The target is the yeast cell wall synthesis Kre9/Knh1-like N-terminal domain-containing protein from Nocardia.

Target sequence: MRKVMERLQSLLRRVDALLRKPNVATTLSPDSILLTAPEEGDVWRVGDTVEVSWRVIGVTGHPLDVTLVHGRGRKIEDVAVLAARIPARDLSVRVIVPEVPAGQEYAVALVSSDPTEIRSRRFSISN

Starting nanobody, numbered sequentially rather than by an antibody scheme: EVQLVESGGGLVQAGGSLRLSCVASGITISNHRLAWYRQPPGNERDWVATISPVRTYYADSVKGRFTVSRDNAKNTLYLQMNSLEPEDTATYYCWDYNYDIWGQGTLVTVSS

Backbone model:
């Protein structure tokens, strides 16, 4: 399994080089961390304490920022930092839902200092 | 019509400072995630710094020496580079994550 994923990752990097794209948002291997909460369709309420959780599948020594993003594609925005410098081995962190507009299309991103990003699926925030 | 144009590169002595600019046209970058990359001669493109509306990040090799910032009124991204070292010699590129576009690059040469 790891050897197959390593070969796939190598191929993807070569394709990216041919397209001359930077890999700012993708330097964490998808095999390293898997977000488990929030899940698609979850609803967070402003001011509530909620849990962000993940599993570590590969090896990572980099601490993670837990951020809130909104939107998709070209319209995606970083709207808040929910927690900073969380050790990946903690597997979860409890955060307070910030004062942001109620709506759909929110996601959590786990961001390392080597600009790796893994995102949750989309969820909602309500008042 | 969407362009990023870097400027401010040049020759500088080790220990010196330089400020790079990246001017965007055809888009408004104020809410965007933006980054600086660099490509040393004969090497692959390396990440340097990232800025978004809520945070900044730096590669370990530049942390404490480089500062990324933006001026929304001028639609411009900056990289302030202090305490330059010969290994900072590279072509520096700006990148807009949201549109997945690059500038043409500006060459920085640091002499000892």
């Amino acid at each position: 399994m790891r050897k197959v994923m390593e070969r796939l990752q190598s191929l993807l990097r070569r394709v990216d080089a041919l397209l001359r794209k930077p890999n700012v948002a993708t330097t964490l291997s998808p095999d390293s961390i898997l977000l488990t909460a929030p899940e698609e369709g979850d609803v967070w309420r402003v001011g509530d304490t909620v849990e962000v959780s993940w599993r570590v599948i590969g090896v990572t020594g980099h601490p993670l920022d837990v951020t809130l993003v909104h939107g998709r594609g070209r319209k995606i925005e970083d709207v808040a930092v929910l927690a900073a410098r969380i050790p990946a081995r903690d597997l979860s962190v409890r955060v307070i839902v910030p004062e942001v507009p109620a709506g759909q299309e929110y996601a959590v991103a786990l961001v390392s200092s080597d600009p790796t990003e893994i995102r949750s699926r989309r969820f909602s925030i309500s008042n | 019509e969407v362009q990023l144009v870097e400027s401010g590169g040049g020759l500088v002595q080790a220990g010196g400072s330089l400020r790079l600019s990246c001017v965007a046209s055809g888009i408004t970058i104020s809410n965007h995630r933006l980054a600086w990359y660099r490509q040393p001669p004969g090497n692959e493109r390396d990440w340097v710094a990232t800025i978004s509306p809520v945070r900044t990040y730096y590669a370990d090799s530049v942390k404490g020496r480089f500062t990324v910032s933006r001026d929304n009124a001028k639609n411009t991204l900056y990289l302030q580079m202090n305490s330059l070292e010969p290994e900072d010699t590279a072509t520096y590129y700006c990148w807009d994550y949201n549109y997945d576009i690059w500038g043409q690059g500006t060459l920085v040469t640091v002499s000892s």

All structures and binding effects described here are computed, and only experiments could confirm them.

## Variant 1

Changing the binder's R to I at position 33 and R to A at position 55 is predicted to be very harmful. In the starting design, the first template, R33 in CDR1 forms salt bridges with target D78 and E117, and R55 in CDR2 also pairs with D78. The variant has no reliable pose, plausibly because both positive charges facing this acidic patch disappear together.

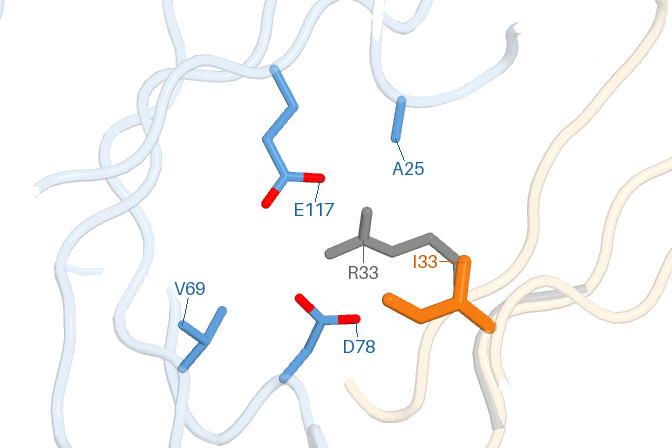
R to I at position 33, overlaid on the template's pose near D78 and E117, with the old side chain gray, the new one orange and target residues blue. These views use one predicted model apiece and draw its polar contacts as dashes; the text goes by what most predictions agree on, which may be fewer bonds.

## Variant 2

With N to H at position 31 and P to N at position 53, the binder is predicted to bind better. H31 still rests against target E77 but lacks the asparagine's hydrogen bond. P53 only grazes target D78, whereas N53 hydrogen-bonds to its backbone, and the pose shifts. That bond may explain the gain, though the edits are not separated. This variant becomes the template.

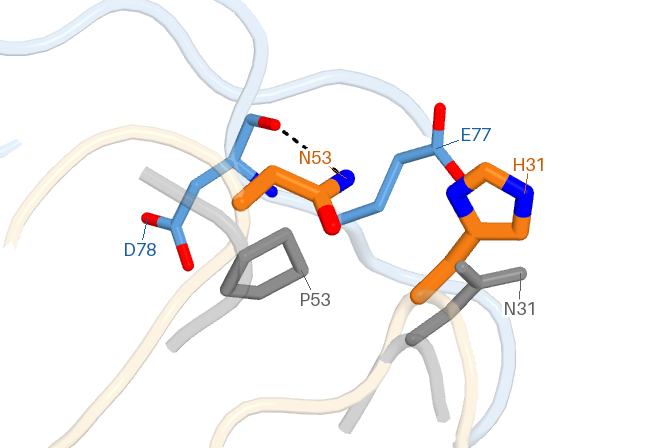
N to H at position 31 and P to N at position 53, with target E77 and D78.

## Variant 3

The edits R to K at position 33 and Y to R at position 97 are expected to enhance affinity. In a shifted pose, K33 keeps the salt bridge to target E117 but not to D78. In CDR3, R97 trades the tyrosine's hydrogen bond to target R119 for salt bridges with D78 and E117. The added attraction apparently outweighs sitting near the like-charged R119. Both edits are carried forward.

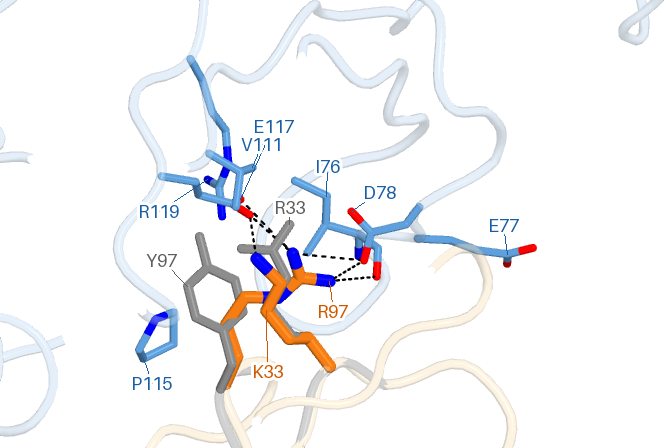
Y to R at position 97 and R to K at position 33 near target D78, E117 and R119, with the old binder overlaid on the new pose.

## Variant 4

When H reverts to N at position 31 and V changes to R at position 54, the modelled interface deteriorates. N31 regains its hydrogen bond to target E77. However, the compact V54 lies along target D78, V79, A80 and V81, while R54 touches only V79 and bonds to its backbone. Lost packing on this largely nonpolar strand is the likely cost, and the template stays.

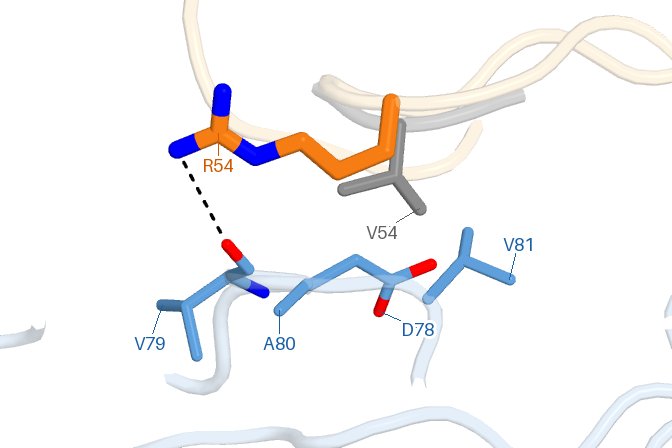
V to R at position 54, beside target D78 to V81.

## Variant 5

Combining N to F at position 53 with R to G at position 55 is expected to reduce affinity sharply. In the template, N53 bonds to the target's D78 backbone, and R55 now touches target V81 and pairs with D65. Neither new residue can reproduce these polar contacts, and no dependable pose emerges. Both edits are dropped.

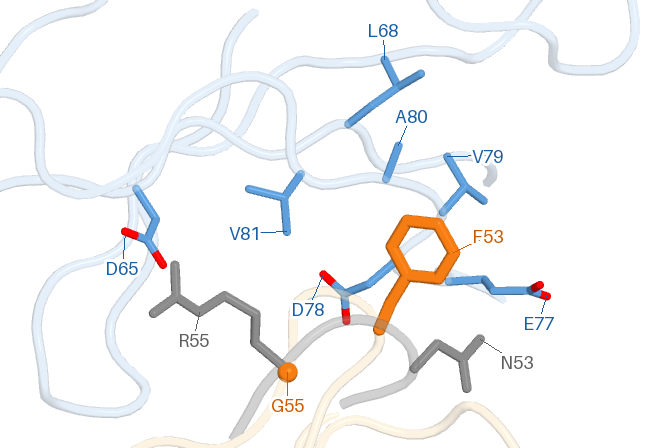
N to F at position 53 and R to G at position 55, overlaid on the template's pose near target D65, D78 and V81.

## Variant 6

A binder with N to T at position 98 and Y to F at position 99 is expected to be much weaker. Both new residues still touch target R74, but T98 lacks the asparagine's hydrogen bonds to the R74 and I76 backbone. The pose shifts, and binder K33 takes over the D78 salt bridge from R97. The lost backbone bonds seem the likeliest cause, and the template is retained.

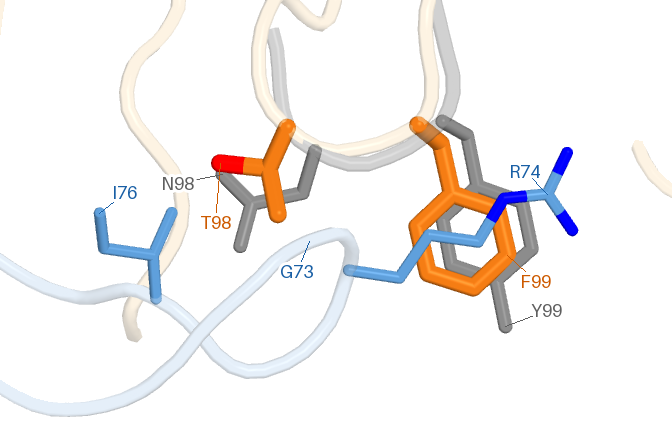
N to T at position 98 and Y to F at position 99 near target R74 and I76, with the old binder overlaid on the new pose.

## Variant 7

Replacing R with L at position 55 and D with H at position 100 is predicted to be harmless, without a clear benefit. L55 keeps contact with target V81 but loses the D65 salt bridge. Neither residue at position 100 steadily engages the target. New framework contacts with target N23 and V24 may compensate, so the bridge appears dispensable here. The template is unchanged.

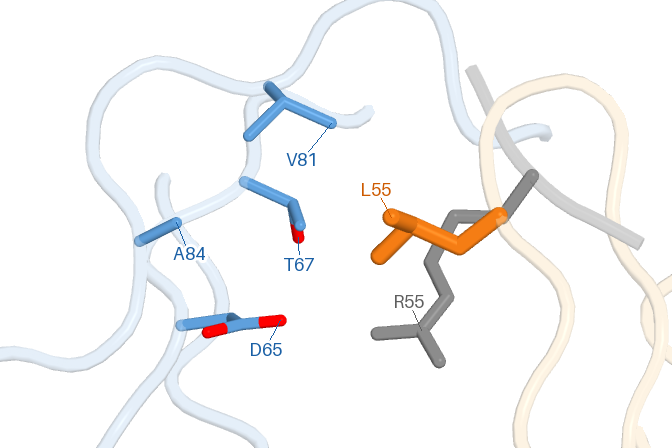
R to L at position 55, with target D65 and V81.

## Variant 8

The pair H to N at position 31 and N to Q at position 98 leaves predicted affinity about the same. N31 again bonds to target E77. Q98 loses the hydrogen bond to the target's R74 backbone but keeps the one to I76, suggesting that a longer amide can serve. Neither edit is kept. Since N31 is tolerated here, R54 is the likelier liability in variant 4.

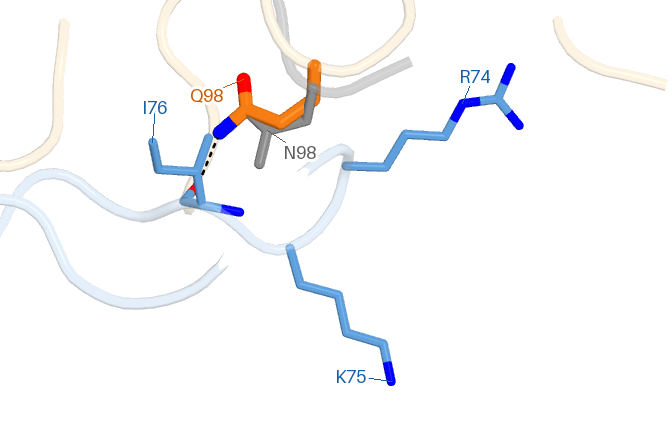
N to Q at position 98, beside target R74, K75 and I76.

## Variant 9

With Y to L at position 57 and D to Y at position 100, the modelled interface improves. In CDR2, Y57 bonds to target D65 and touches V111, while L57 merely brushes S113. Y100 adds a hydrogen bond to target R119, where D100 has no steady partner. The pose shifts, bringing framework Y37 and E44 against the target's N23–A25 loop. These gains seem to outweigh the losses, and the variant becomes the template.

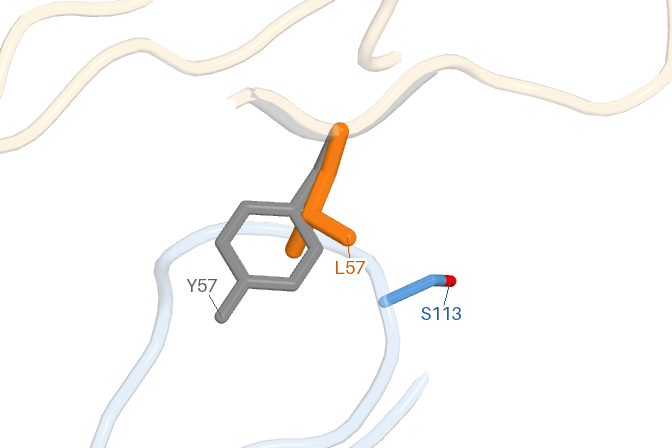
Y to L at position 57 near target S113, with the old binder overlaid on the new pose.

## Variant 10

Substituting K to I at position 33 and N to Y at position 53 is predicted to be severely harmful. Template K33 pairs with target E117 and bonds to the P115 backbone, and isoleucine can do neither. Tyrosine may be too bulky to replace N53 at the target's D78 backbone. No credible pose is found, so the template stands.

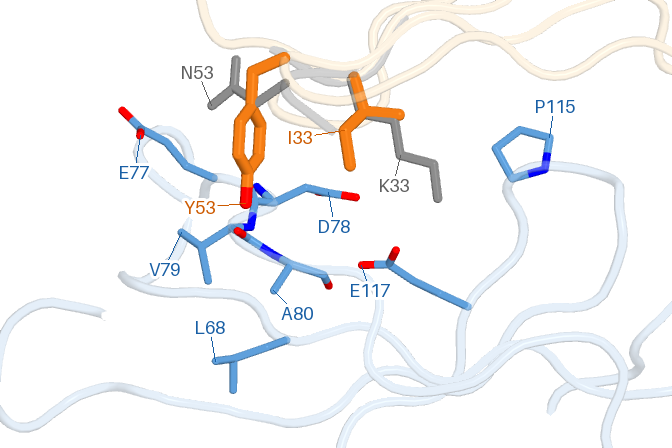
K to I at position 33 and N to Y at position 53, overlaid on the template's pose near target D78, P115 and E117.

## Variant 11

After H to F at position 31 and Y to D at position 99, the binder is predicted to bind far worse. F31 touches target E77 as histidine does, but D99 scarcely reaches target R74, against which Y99 rests. Binder N53 also loses its backbone bond to D78. Removing the ring at position 99 may loosen the wider interface. The edits are discarded.

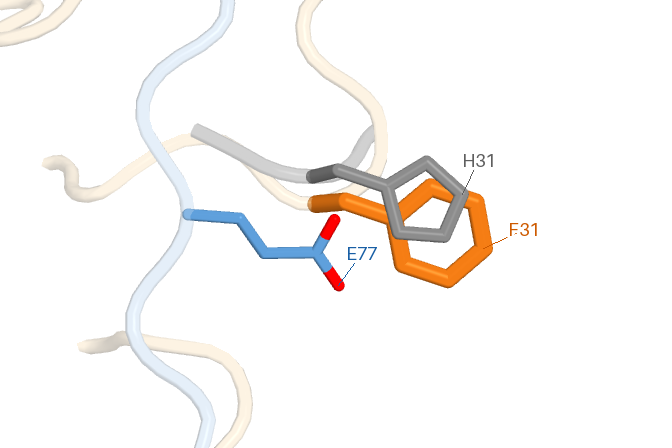
H to F at position 31, beside target E77.

## Variant 12

Changing N to T at position 53 and L to P at position 57 is expected to reduce affinity. T53 preserves the bond to the target's D78 backbone, and P57, like leucine, only skims target S113. The contacts do not explain the decline, though proline may strain the binder's backbone. The template remains.

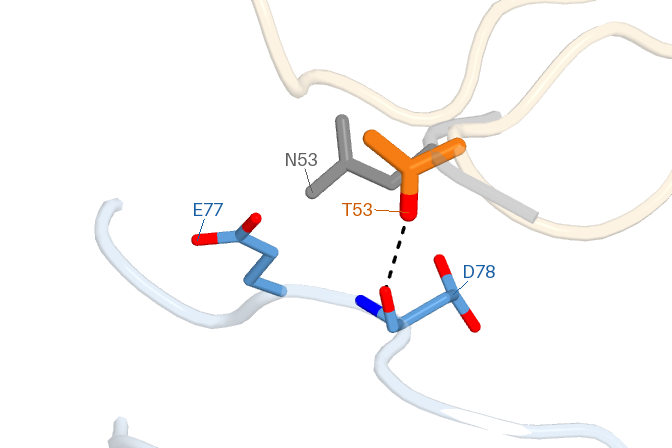
N to T at position 53, with target E77 and D78.

## Variant 13

The variant carrying N to L at position 98 and Y to N at position 100 is expected to be a far weaker binder. Leucine's side chain cannot bond to the target's R74 and I76 backbone, and N100 may be too short to reach target R119 as tyrosine does. The pose becomes uncertain, and neither edit is adopted.

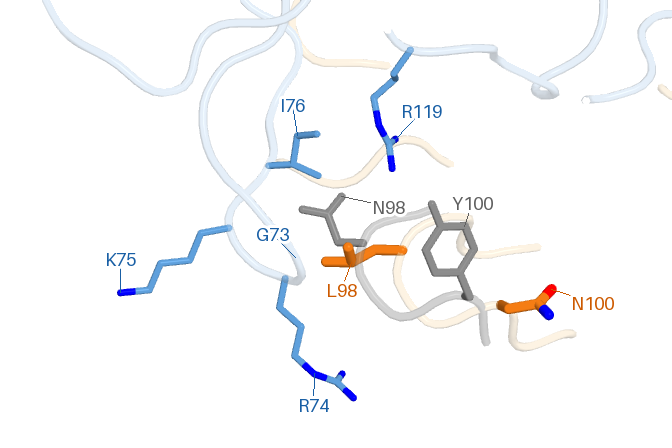
N to L at position 98 and Y to N at position 100, near target R74, I76 and R119.

## Variant 14

With N to Y at position 98 and Y to D at position 99, the modelled interface deteriorates markedly. Y98 spreads over target G73, R74 and I76 without the asparagine's backbone bonds, and D99 gains a salt bridge with R74. Broader contact and charge pairing apparently cannot replace the original amide and ring, so the template holds.

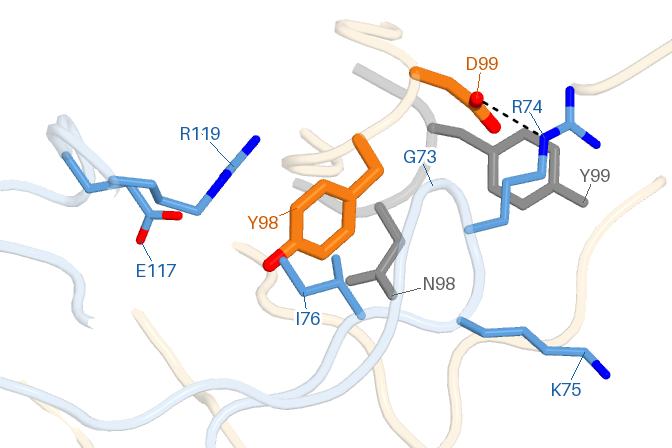
N to Y at position 98 and Y to D at position 99, along target G73 to I76.

## Variant 15

Together, K to R at position 33 and N to S at position 98 are predicted to be very harmful. R33 forms salt bridges with target D78, D114 and E117 but loses lysine's hold on P115, as does framework W47. S98 touches target R74 without the backbone bonds, and binder N53 loses its bond to D78. The extra salt bridges do not appear to compensate, and the edits are dropped.

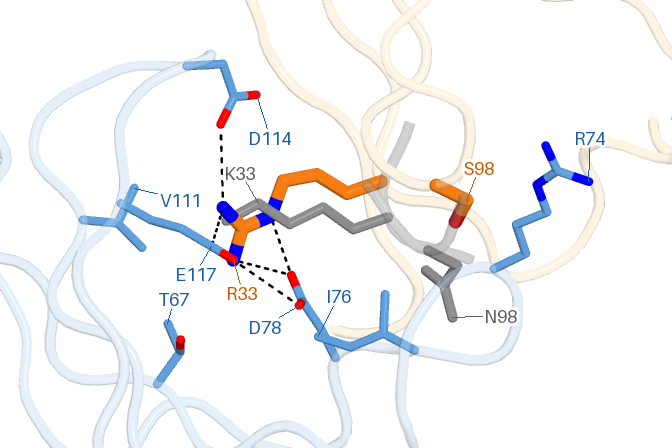
K to R at position 33 and N to S at position 98, near target R74, D78, D114 and E117.

## Variant 16

Pairing K to R at position 33 with Y to D at position 99 is expected to reduce affinity greatly. R33 bridges target D78 and E117, but it and binder W47 lose contact with P115. D99 exchanges tyrosine's packing against target R74 for a salt bridge. Either loss could be responsible, and the template is kept.

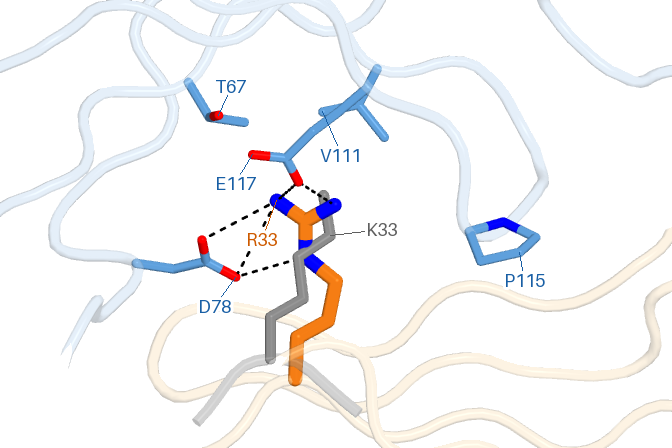
K to R at position 33, with target D78, P115 and E117.

## What the predictions favor

Variant 9 is the best design overall and is predicted to bind far better than the start, with a confidently modelled interface. It carries the edits H31, K33, N53, L57, R97 and Y100.

Final sequence: EVQLVESGGGLVQAGGSLRLSCVASGITISHHKLAWYRQPPGNERDWVATISNVRTLYADSVKGRFTVSRDNAKNTLYLQMNSLEPEDTATYYCWDRNYYIWGQGTLVTVSS

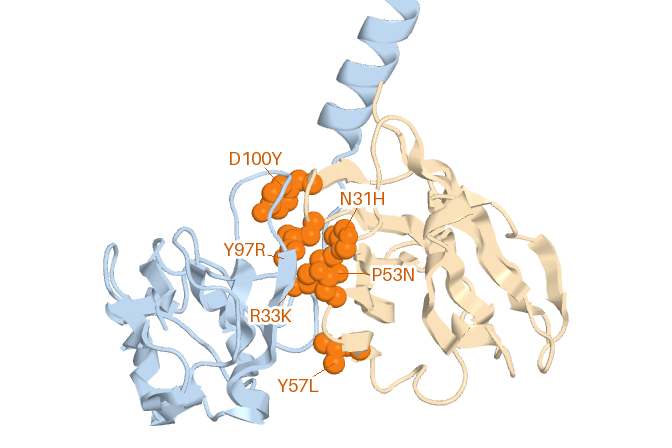
The final complex, with the target pale blue, the binder pale orange and side chains that differ from the start as orange spheres.

Because edits come in pairs, preferences at single positions are inferences. The predictions favor positive binder residues facing target D78 and E117, namely R97 and K33, with the lysine also holding P115. They favor an amide at position 98 for the target's R74–I76 backbone, Y99 against R74, and Y100 bonding to R119. In CDR2, a small polar residue at position 53 suits the target's D78 backbone, and a compact hydrophobic one at position 54 suits V79–V81. Framework Y37, E44, R45, W47 and W102 cover target P22–A25 and S113–P115, although no variant edits them. Positions 31 and 55 appear more tolerant.

The predictions argue against removing the charge at position 33, aromatic bulk at 53, arginine at 54, losing the amide at 98 and aspartate at 99. On this target, extra salt bridges do not appear to repay lost backbone hydrogen bonds or close packing.